# Shaping a nanobody against a DUF6471 protein

We start with a nanobody of 118 residues for which modelling finds no settled way of sitting on its target. That target is a DUF6471 domain-containing protein from Burkholderiales, possibly just one domain of it.

Target sequence: MNPRQFYEARAKSIVKEVRETKDISYKELARRLEATGVTVDVQVLINRINQGKFSFAFALQLLAVMGVEHLEIPQQQAPLKAPGAKKLAR

Starting nanobody: ELQLVESGGGLVQAGGSLTVSCAASGFPIDESSMHWSRQAPGKERELVATIVLSVVFSYADTVKGRFTISRDNAKNTLYLQMNSLKPEDTAMYYCARREPGEGGPKYWGQGTQVTVSG

Here is the predicted structure of the unmutated complex.
């Protein structure tokens, strides 16, 4: 998996799994966003999350209104060039 | 097969501290959504703290700044460190696992009793 694909998939999974774990409906998520001054169409919100096409700023807003307090940044393995590249020595 | 075993509960004075543990077997906790919930007598079970995919941490407003959820992946064990305890924290504390994915079922342990005396 290339680095862009890795981080896109991870960001999507984090948002979706937090919502599921906290039992927050998309309606309730939209309501929380609107309480912060963001205008939100529920169906548009669902589509953005399911496609994973959202900005980092939007991801932060989502996590904040879902009550997330701490995020450890996921790390992909060493950023080597094209597939098959050998790992650099120390 | 799947097991969640809570331990470490007990009687503690208000203002004190206590750590409860949840030993998990049959699945790796670092690939799961785990949480602590609690139930006081005559009340509904409430979510206390969550750790999602081992990287996302959240807390109920009533415990923010006092409770810390953590894990030891090598021991496959979840922890809840509780500080500045109040009588209102008296409850049975349950470790829980949600299977990843939409609508994944939740699994619960037997619970460990925490009693905070004033």
């Amino acid at each position: 998996m290339n680095p862009r694909q890795f981080y896109e998939a991870r960001a999507k999974s984090i948002v979706k799994e937090v919502r599921e774990t906290k039992d927050i409906s998309y309606k309730e998520l939209a309501r929380r966003l609107e309480a912060t001054g963001v205008t939100v169409d529920v169906q548009v919100l669902i589509n953005r999350i399911n496609q994973g096409k959202f900005s980092f700023a939007f991801a932060l807003q989502l996590l904040a209104v879902m009550g997330v307090e701490h995020l450890e940044i996921p790390q992909q393995q060493a950023p080597l060039k094209a597939p098959g590249a050998k790992k650099l020595a120390r | 097969e799947l097991q969640l075993v809570e331990s470490g509960g007990g009687l503690v004075q208000a203002g004190g501290s206590l750590t409860v543990s949840c030993a998990a077997s049959g699945f790796p906790i670092d690939e799961s959504s785990m949480h602590w919930s609690r139930q006081a007598p005559g009340k509904e079970r409430e979510l206390v703290a969550t750790i999602v995919l081992s990287v996302v941490f959240s807390y109920a407003d009533t415990v923010k700044g006092r409770f810390t959820i953590s894990r030891d992946n090598a021991k496959n064990t979840l922890y809840l460190q509780m500080n500045s305890l109040k009588p209102e924290d008296t409850a049975m504390y349950y470790c829980a696992r949600r299977e990843p994915g939409e609508g994944g079922p939740k699994y619960w342990g037997q619970g460990t009793q925490v009693t905070v005396s004033g």

All the structures and binding effects here are computed, and only experiments could confirm them. Numbering runs sequentially along each chain, following no antibody scheme. Each candidate is built on the best design so far, the parent, and compared with it.

## 1. K106R

Lys106 lies in the binder's CDR3 loop and, without a settled pose, has no contacts to assign. Consider K106R, which tends to improve predicted binding.

Arg106 forms a salt bridge with the target's Asp23, hydrogen-bonds to the backbone of its Glu20 and Thr21, and rests against Thr21. Arginine's broad guanidinium group probably reaches these partners together better than lysine can. This candidate becomes the parent.

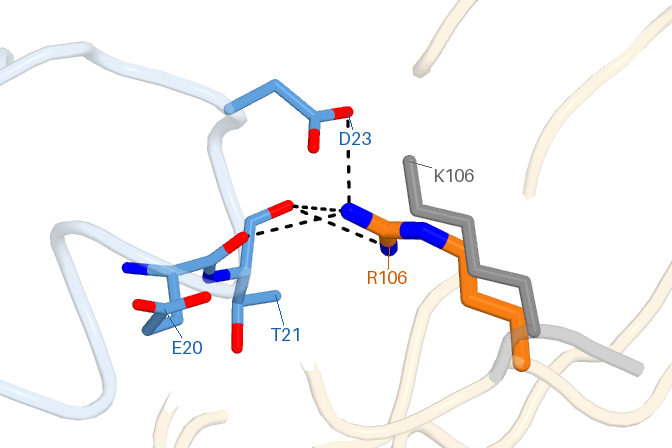
K106R beside target Glu20, Thr21 and Asp23, with the old side chain gray, the new one orange and target residues blue. Dashes in these pictures mark polar contacts in a single prediction; the text goes by what most predictions agree on, which may be fewer bonds.

## 2. S33K

In CDR1, Ser33 lies against target Thr21. For the S33K variant, modelled binding deteriorates sharply.

No reliable pose remains. A long, charged lysine may simply not fit where serine does, so we keep the parent.

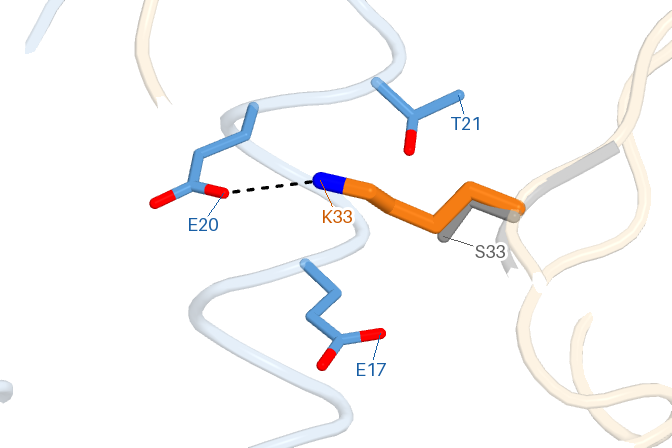
S33K with target Glu17, Glu20 and Thr21.

## 3. R106Y

Back in CDR3, Arg106 holds the target's Glu20, Thr21 and Asp23. Variant R106Y gives a large loss of predicted affinity.

The nanobody no longer settles on the target. Tyrosine offers bulk and a hydroxyl but cannot form the salt bridge, a likely reason. Arginine stays.

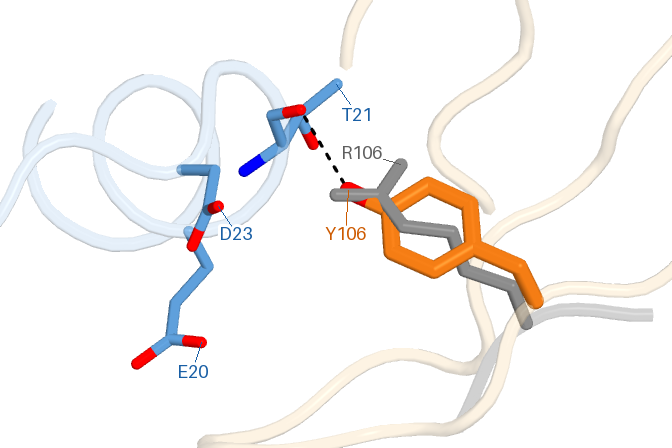
R106Y with target Glu20, Thr21 and Asp23.

## 4. G103Y

Gly103, also in CDR3, hydrogen-bonds through its backbone to target Glu20. G103Y in the binder is expected to leave affinity roughly intact.

Tyr103 finds no lasting partner, and contacts shift elsewhere. For example, binder Ser33 gains a hydrogen bond to target Glu17, while binder Arg98 trades its bonds to target Glu17 and Thr21 for one to the Glu20 backbone. Gains and losses may cancel, and the replacement is not kept.

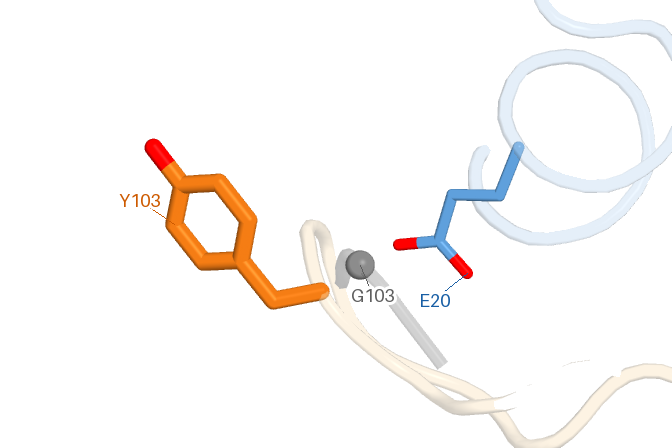
G103Y with target Glu20.

## 5. V56L

Now to CDR2, where Val56 meets a hydrophobic patch of target Ile14, Val18 and Val68. As a result of V56L, a great deal of predicted affinity is lost.

The model cannot place this candidate with confidence. Leucine is also hydrophobic but reaches farther, which suggests that space here is tight. The parent stands.

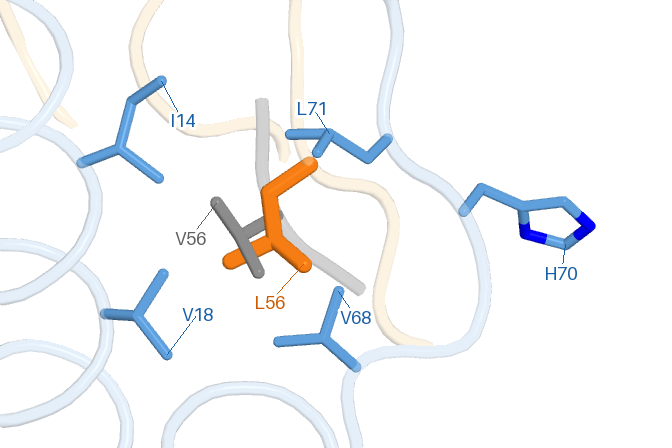
V56L with target Ile14, Val18, Val68, His70 and Leu71.

## 6. P28T/L53N

Pro28 in CDR1 has no steady contact, while Leu53 in CDR2 lies along the target's helical Arg10, Ser13, Ile14 and Glu17. Consider P28T/L53N, which tends to improve computed binding.

Asn53 keeps the backbone bond to target Arg10 and adds hydrogen bonds to Arg10, Ser13 and Glu17. Binder Ser33 and Pro100 now engage that glutamate, which binder Arg98 releases, and binder Ser54 bonds to target Arg10. An amide plausibly suits this largely polar surface. Thr28 makes no steady contact, but we cannot separate the effects of the two replacements. Both go forward.

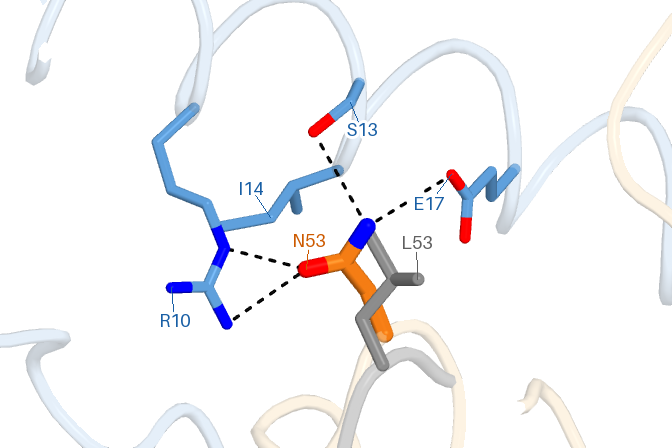
L53N with target Arg10, Ser13, Ile14 and Glu17.

## 7. Y59G

Tyr59 in CDR2 only grazes target Gly67 and Glu69. For the Y59G variant, predicted binding deteriorates severely.

The pose becomes uncertain, which such light contacts hardly explain. Perhaps the ring supports the binder's own structure, or glycine loosens the backbone. We keep tyrosine.

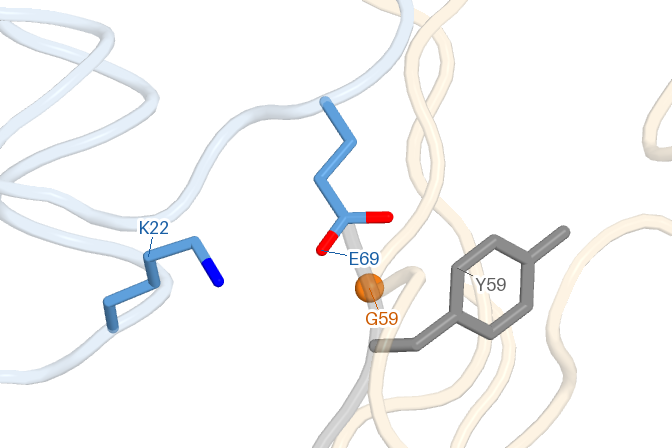
Y59G with target Lys22 and Glu69.

## 8. V55Y

Val55 in CDR2 nestles against target Ile14, Leu71 and Glu72, pairing backbones with Glu72. Variant V55Y brings a loss of predicted affinity.

Tyr55 preserves the backbone bond but lies against target Arg10, Glu72 and Pro74, and binder Ser54 loses its bond to Arg10. The ring seems too large for valine's hydrophobic niche, and the parent stays.

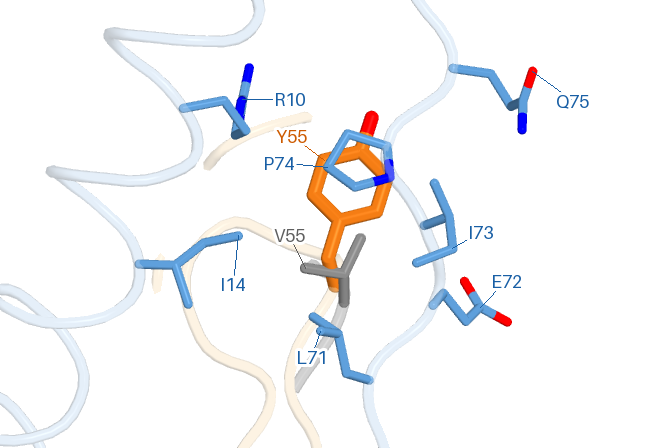
V55Y with target residues including Arg10, Ile14, Leu71, Glu72 and Pro74.

## 9. S33D/F57L

Ser33 in CDR1 hydrogen-bonds to target Glu17. Phe57 in CDR2 pairs backbones with target Glu69 and His70 and leans on His70 and Glu72. S33D/F57L in the binder is expected to lower affinity greatly.

Asp33 puts a negative charge beside target Glu17, and Leu57 keeps the backbone pairing but loses target Glu72. Repulsion, reduced packing or both could be responsible. Neither replacement is kept.

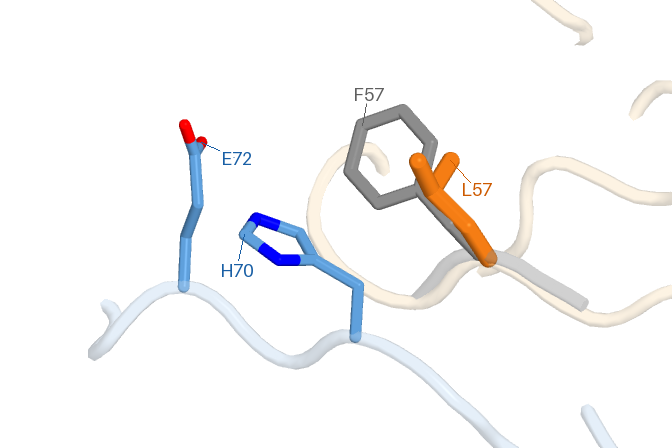
F57L with target His70 and Glu72.

## 10. R106L

Binder Arg106 still bonds to target Asp23 and the backbone of Glu20 and Thr21. As a result of R106L, much of the computed affinity is lost.

No dependable pose emerges. Leucine's side chain supplies neither charge nor hydrogen bonds, reinforcing the idea that this site needs arginine's polar grip. The parent is unchanged.

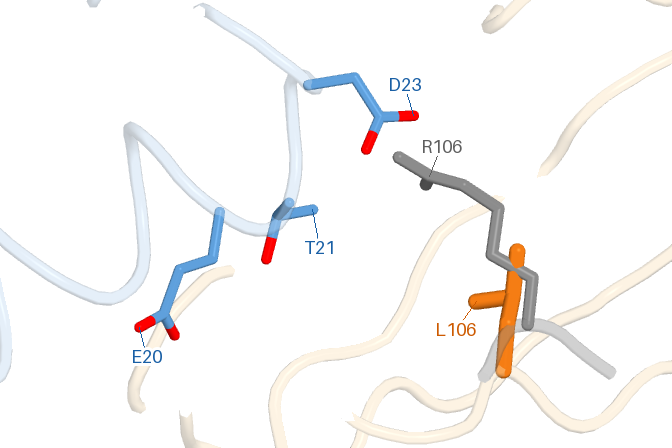
R106L with target Glu20, Thr21 and Asp23.

## 11. N53L/F57R

In CDR2, Asn53 bonds to target Arg10, Ser13 and Glu17, while the Phe57 ring meets target His70 and Glu72. Consider N53L/F57R, which tends to worsen modelled binding.

Leu53 still packs against the helix but gives up those hydrogen bonds, and binder Ser33 and Ser54 lose theirs. Arg57 retains the backbone pairing and adds a bond to target His70, but no longer touches Glu72. Either change may carry the cost, and we drop both.

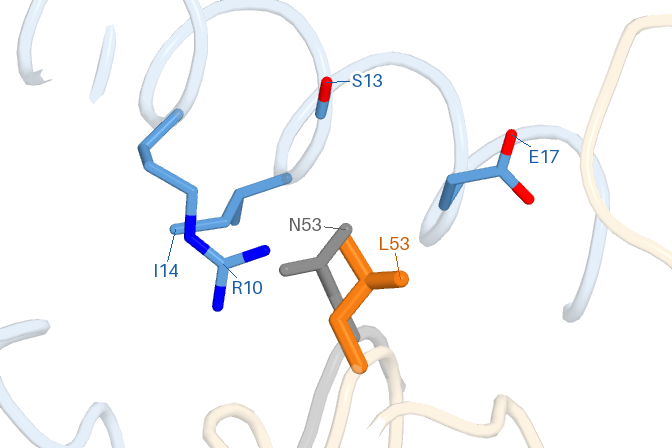
N53L with target Arg10, Ser13, Ile14 and Glu17.

## 12. F57N/R106N

Binder Phe57 lies along the target strand at Glu69 and His70, and binder Arg106 grips the region around target Asp23. For the F57N/R106N variant, binding is predicted to deteriorate steeply.

This candidate has no clear placement. Short, neutral asparagines probably replace neither the ring's packing nor the salt bridge, though we cannot apportion the loss. The parent remains.

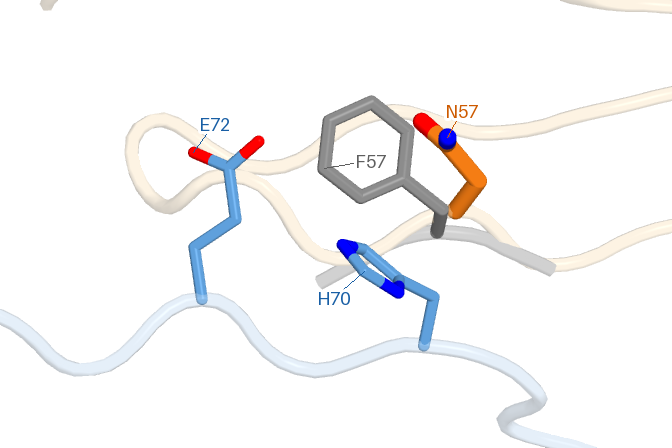
F57N, laid onto the parent's pose, with target His70 and Glu72.

## 13. H35V

His35 in CDR1 just brushes target Thr21. Variant H35V shows a large drop in predicted affinity.

Val35 brushes the same residue, but binder Arg106 loses its hydrogen bonds to the target backbone at Glu20 and Thr21. Histidine may therefore act indirectly by helping to position CDR3. We retain it.

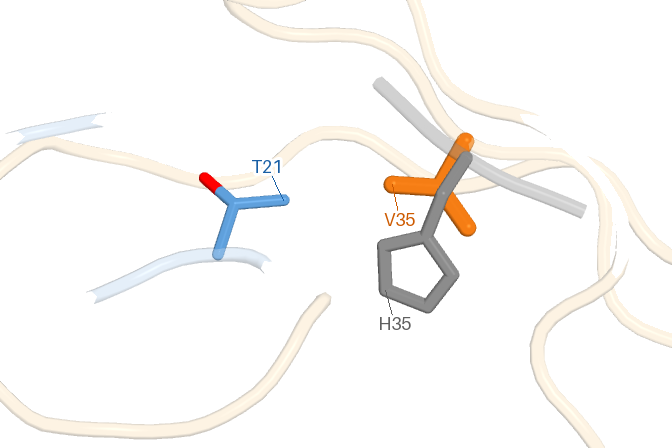
H35V with target Thr21.

## 14. V56A

We return to Val56 in CDR2, against target Ile14, Val18 and Val68. V56A in the binder is expected to raise affinity greatly.

Ala56 touches only target Val68, and binder Arg106 loses its bond to the target's Glu20 backbone, so contacts alone do not explain the gain. Set beside the leucine result, it suggests that a smaller side chain relieves crowding. This is our new parent.

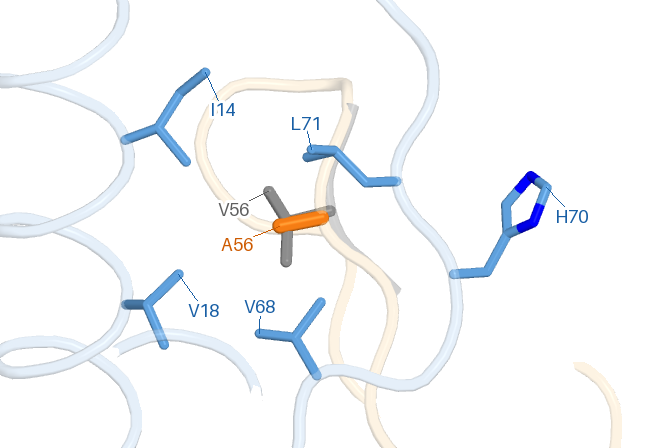
V56A with target Ile14, Val18, Val68, His70 and Leu71.

## 15. G103Y

In this parent, Gly103 of CDR3 has no lasting target contact. As a result of G103Y, predicted affinity is lost by a wide margin.

Tyr103 again finds no partner, while binder Arg98 leaves target Thr21 and forms a salt bridge with Asp23. The same replacement was about neutral earlier, so its cost may depend on how the loop sits in each parent. Glycine stays.

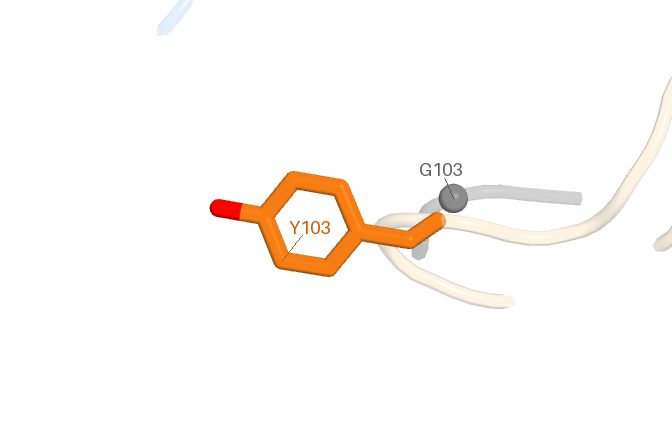
G103Y, with no target residue near enough to be drawn.

## 16. E102S

Glu102 in CDR3 forms a salt bridge with target Arg19 but sits near the like-charged target Glu20. Consider E102S, which tends to worsen predicted binding.

Ser102 hydrogen-bonds to target Glu20, neighbouring backbone bonds rearrange, and binder Asn53 and Pro100 stop packing against target Glu17. The lost salt bridge and packing apparently outweigh the relief from repulsion. We keep glutamate.

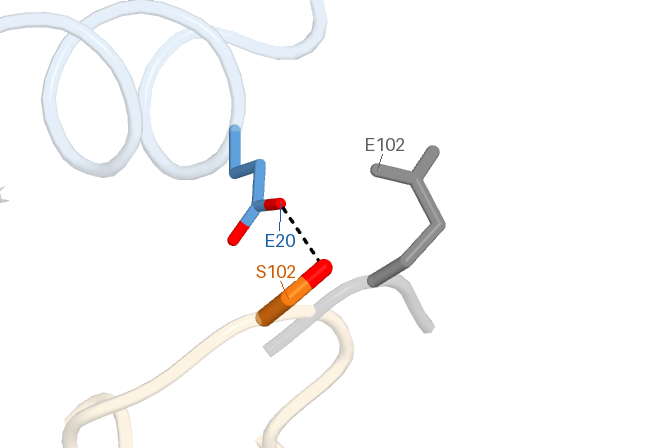
E102S with target Glu20, the parent laid onto the candidate's pose.

## 17. S58Y

Ser58 in CDR2 hydrogen-bonds to target Lys22. For the S58Y variant, computed binding deteriorates drastically.

The nanobody loses its defined pose. A bulky ring probably cannot fit where serine makes its short bond, so the parent stands.

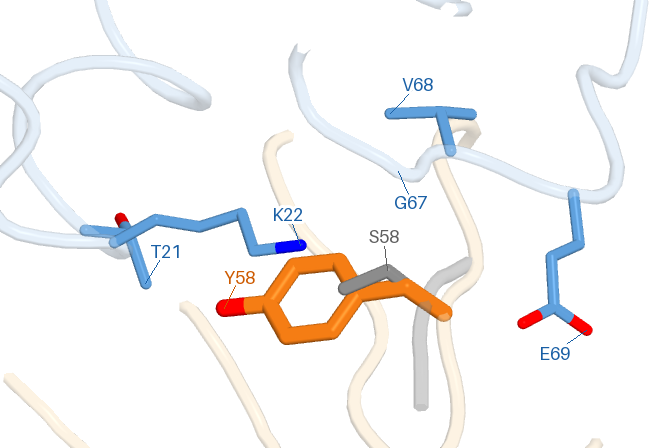
S58Y with target Thr21, Lys22, Gly67, Val68 and Glu69.

## The resulting design and what the target wants

The best design is candidate 14, carrying P28T/L53N/V56A/K106R. It is predicted to bind far better than the start, with a confidently modelled interface.

Final nanobody: ELQLVESGGGLVQAGGSLTVSCAASGFTIDESSMHWSRQAPGKERELVATIVNSVAFSYADTVKGRFTISRDNAKNTLYLQMNSLKPEDTAMYYCARREPGEGGPRYWGQGTQVTVSG

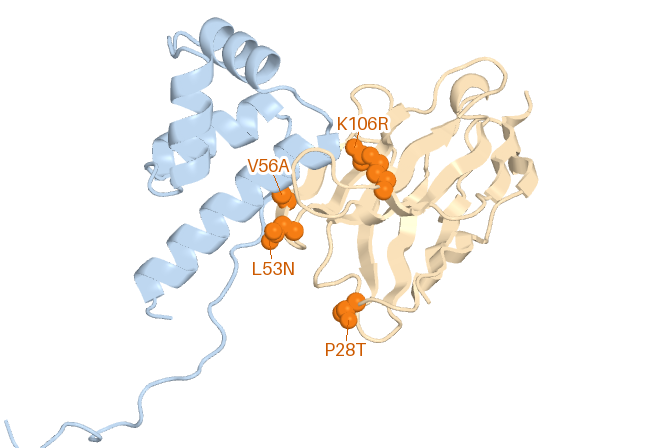
The final complex, with the target pale blue, the binder pale orange and side chains that differ from the start as orange spheres.

The predictions favor a CDR2 that spans the target's helix and strand. On the helix side, binder Asn53 and Ser54, joined by Ser33 of CDR1, offer compact polar groups to target Arg10, Ser13 and Glu17. On the strand side, binder Val55 and Phe57 pair backbones with target Glu69, His70 and Glu72 and add hydrophobic packing. Between those two, position 56 does best with little alanine, and binder Ser58 reaches target Lys22. Framework Lys64 and Arg71 add salt bridges to target Glu69 and Glu72, though no candidate tests them.

In CDR3, the predictions favor Arg106 for target Asp23 and the nearby backbone, and Glu102 for target Arg19. They also favor keeping binder His35, Tyr59 and Gly103, despite their sparse contacts. What they disfavor in the binder is extra bulk at positions 33, 55, 56 and 58, an uncharged side chain at 106, and possibly a negative charge facing target Glu17.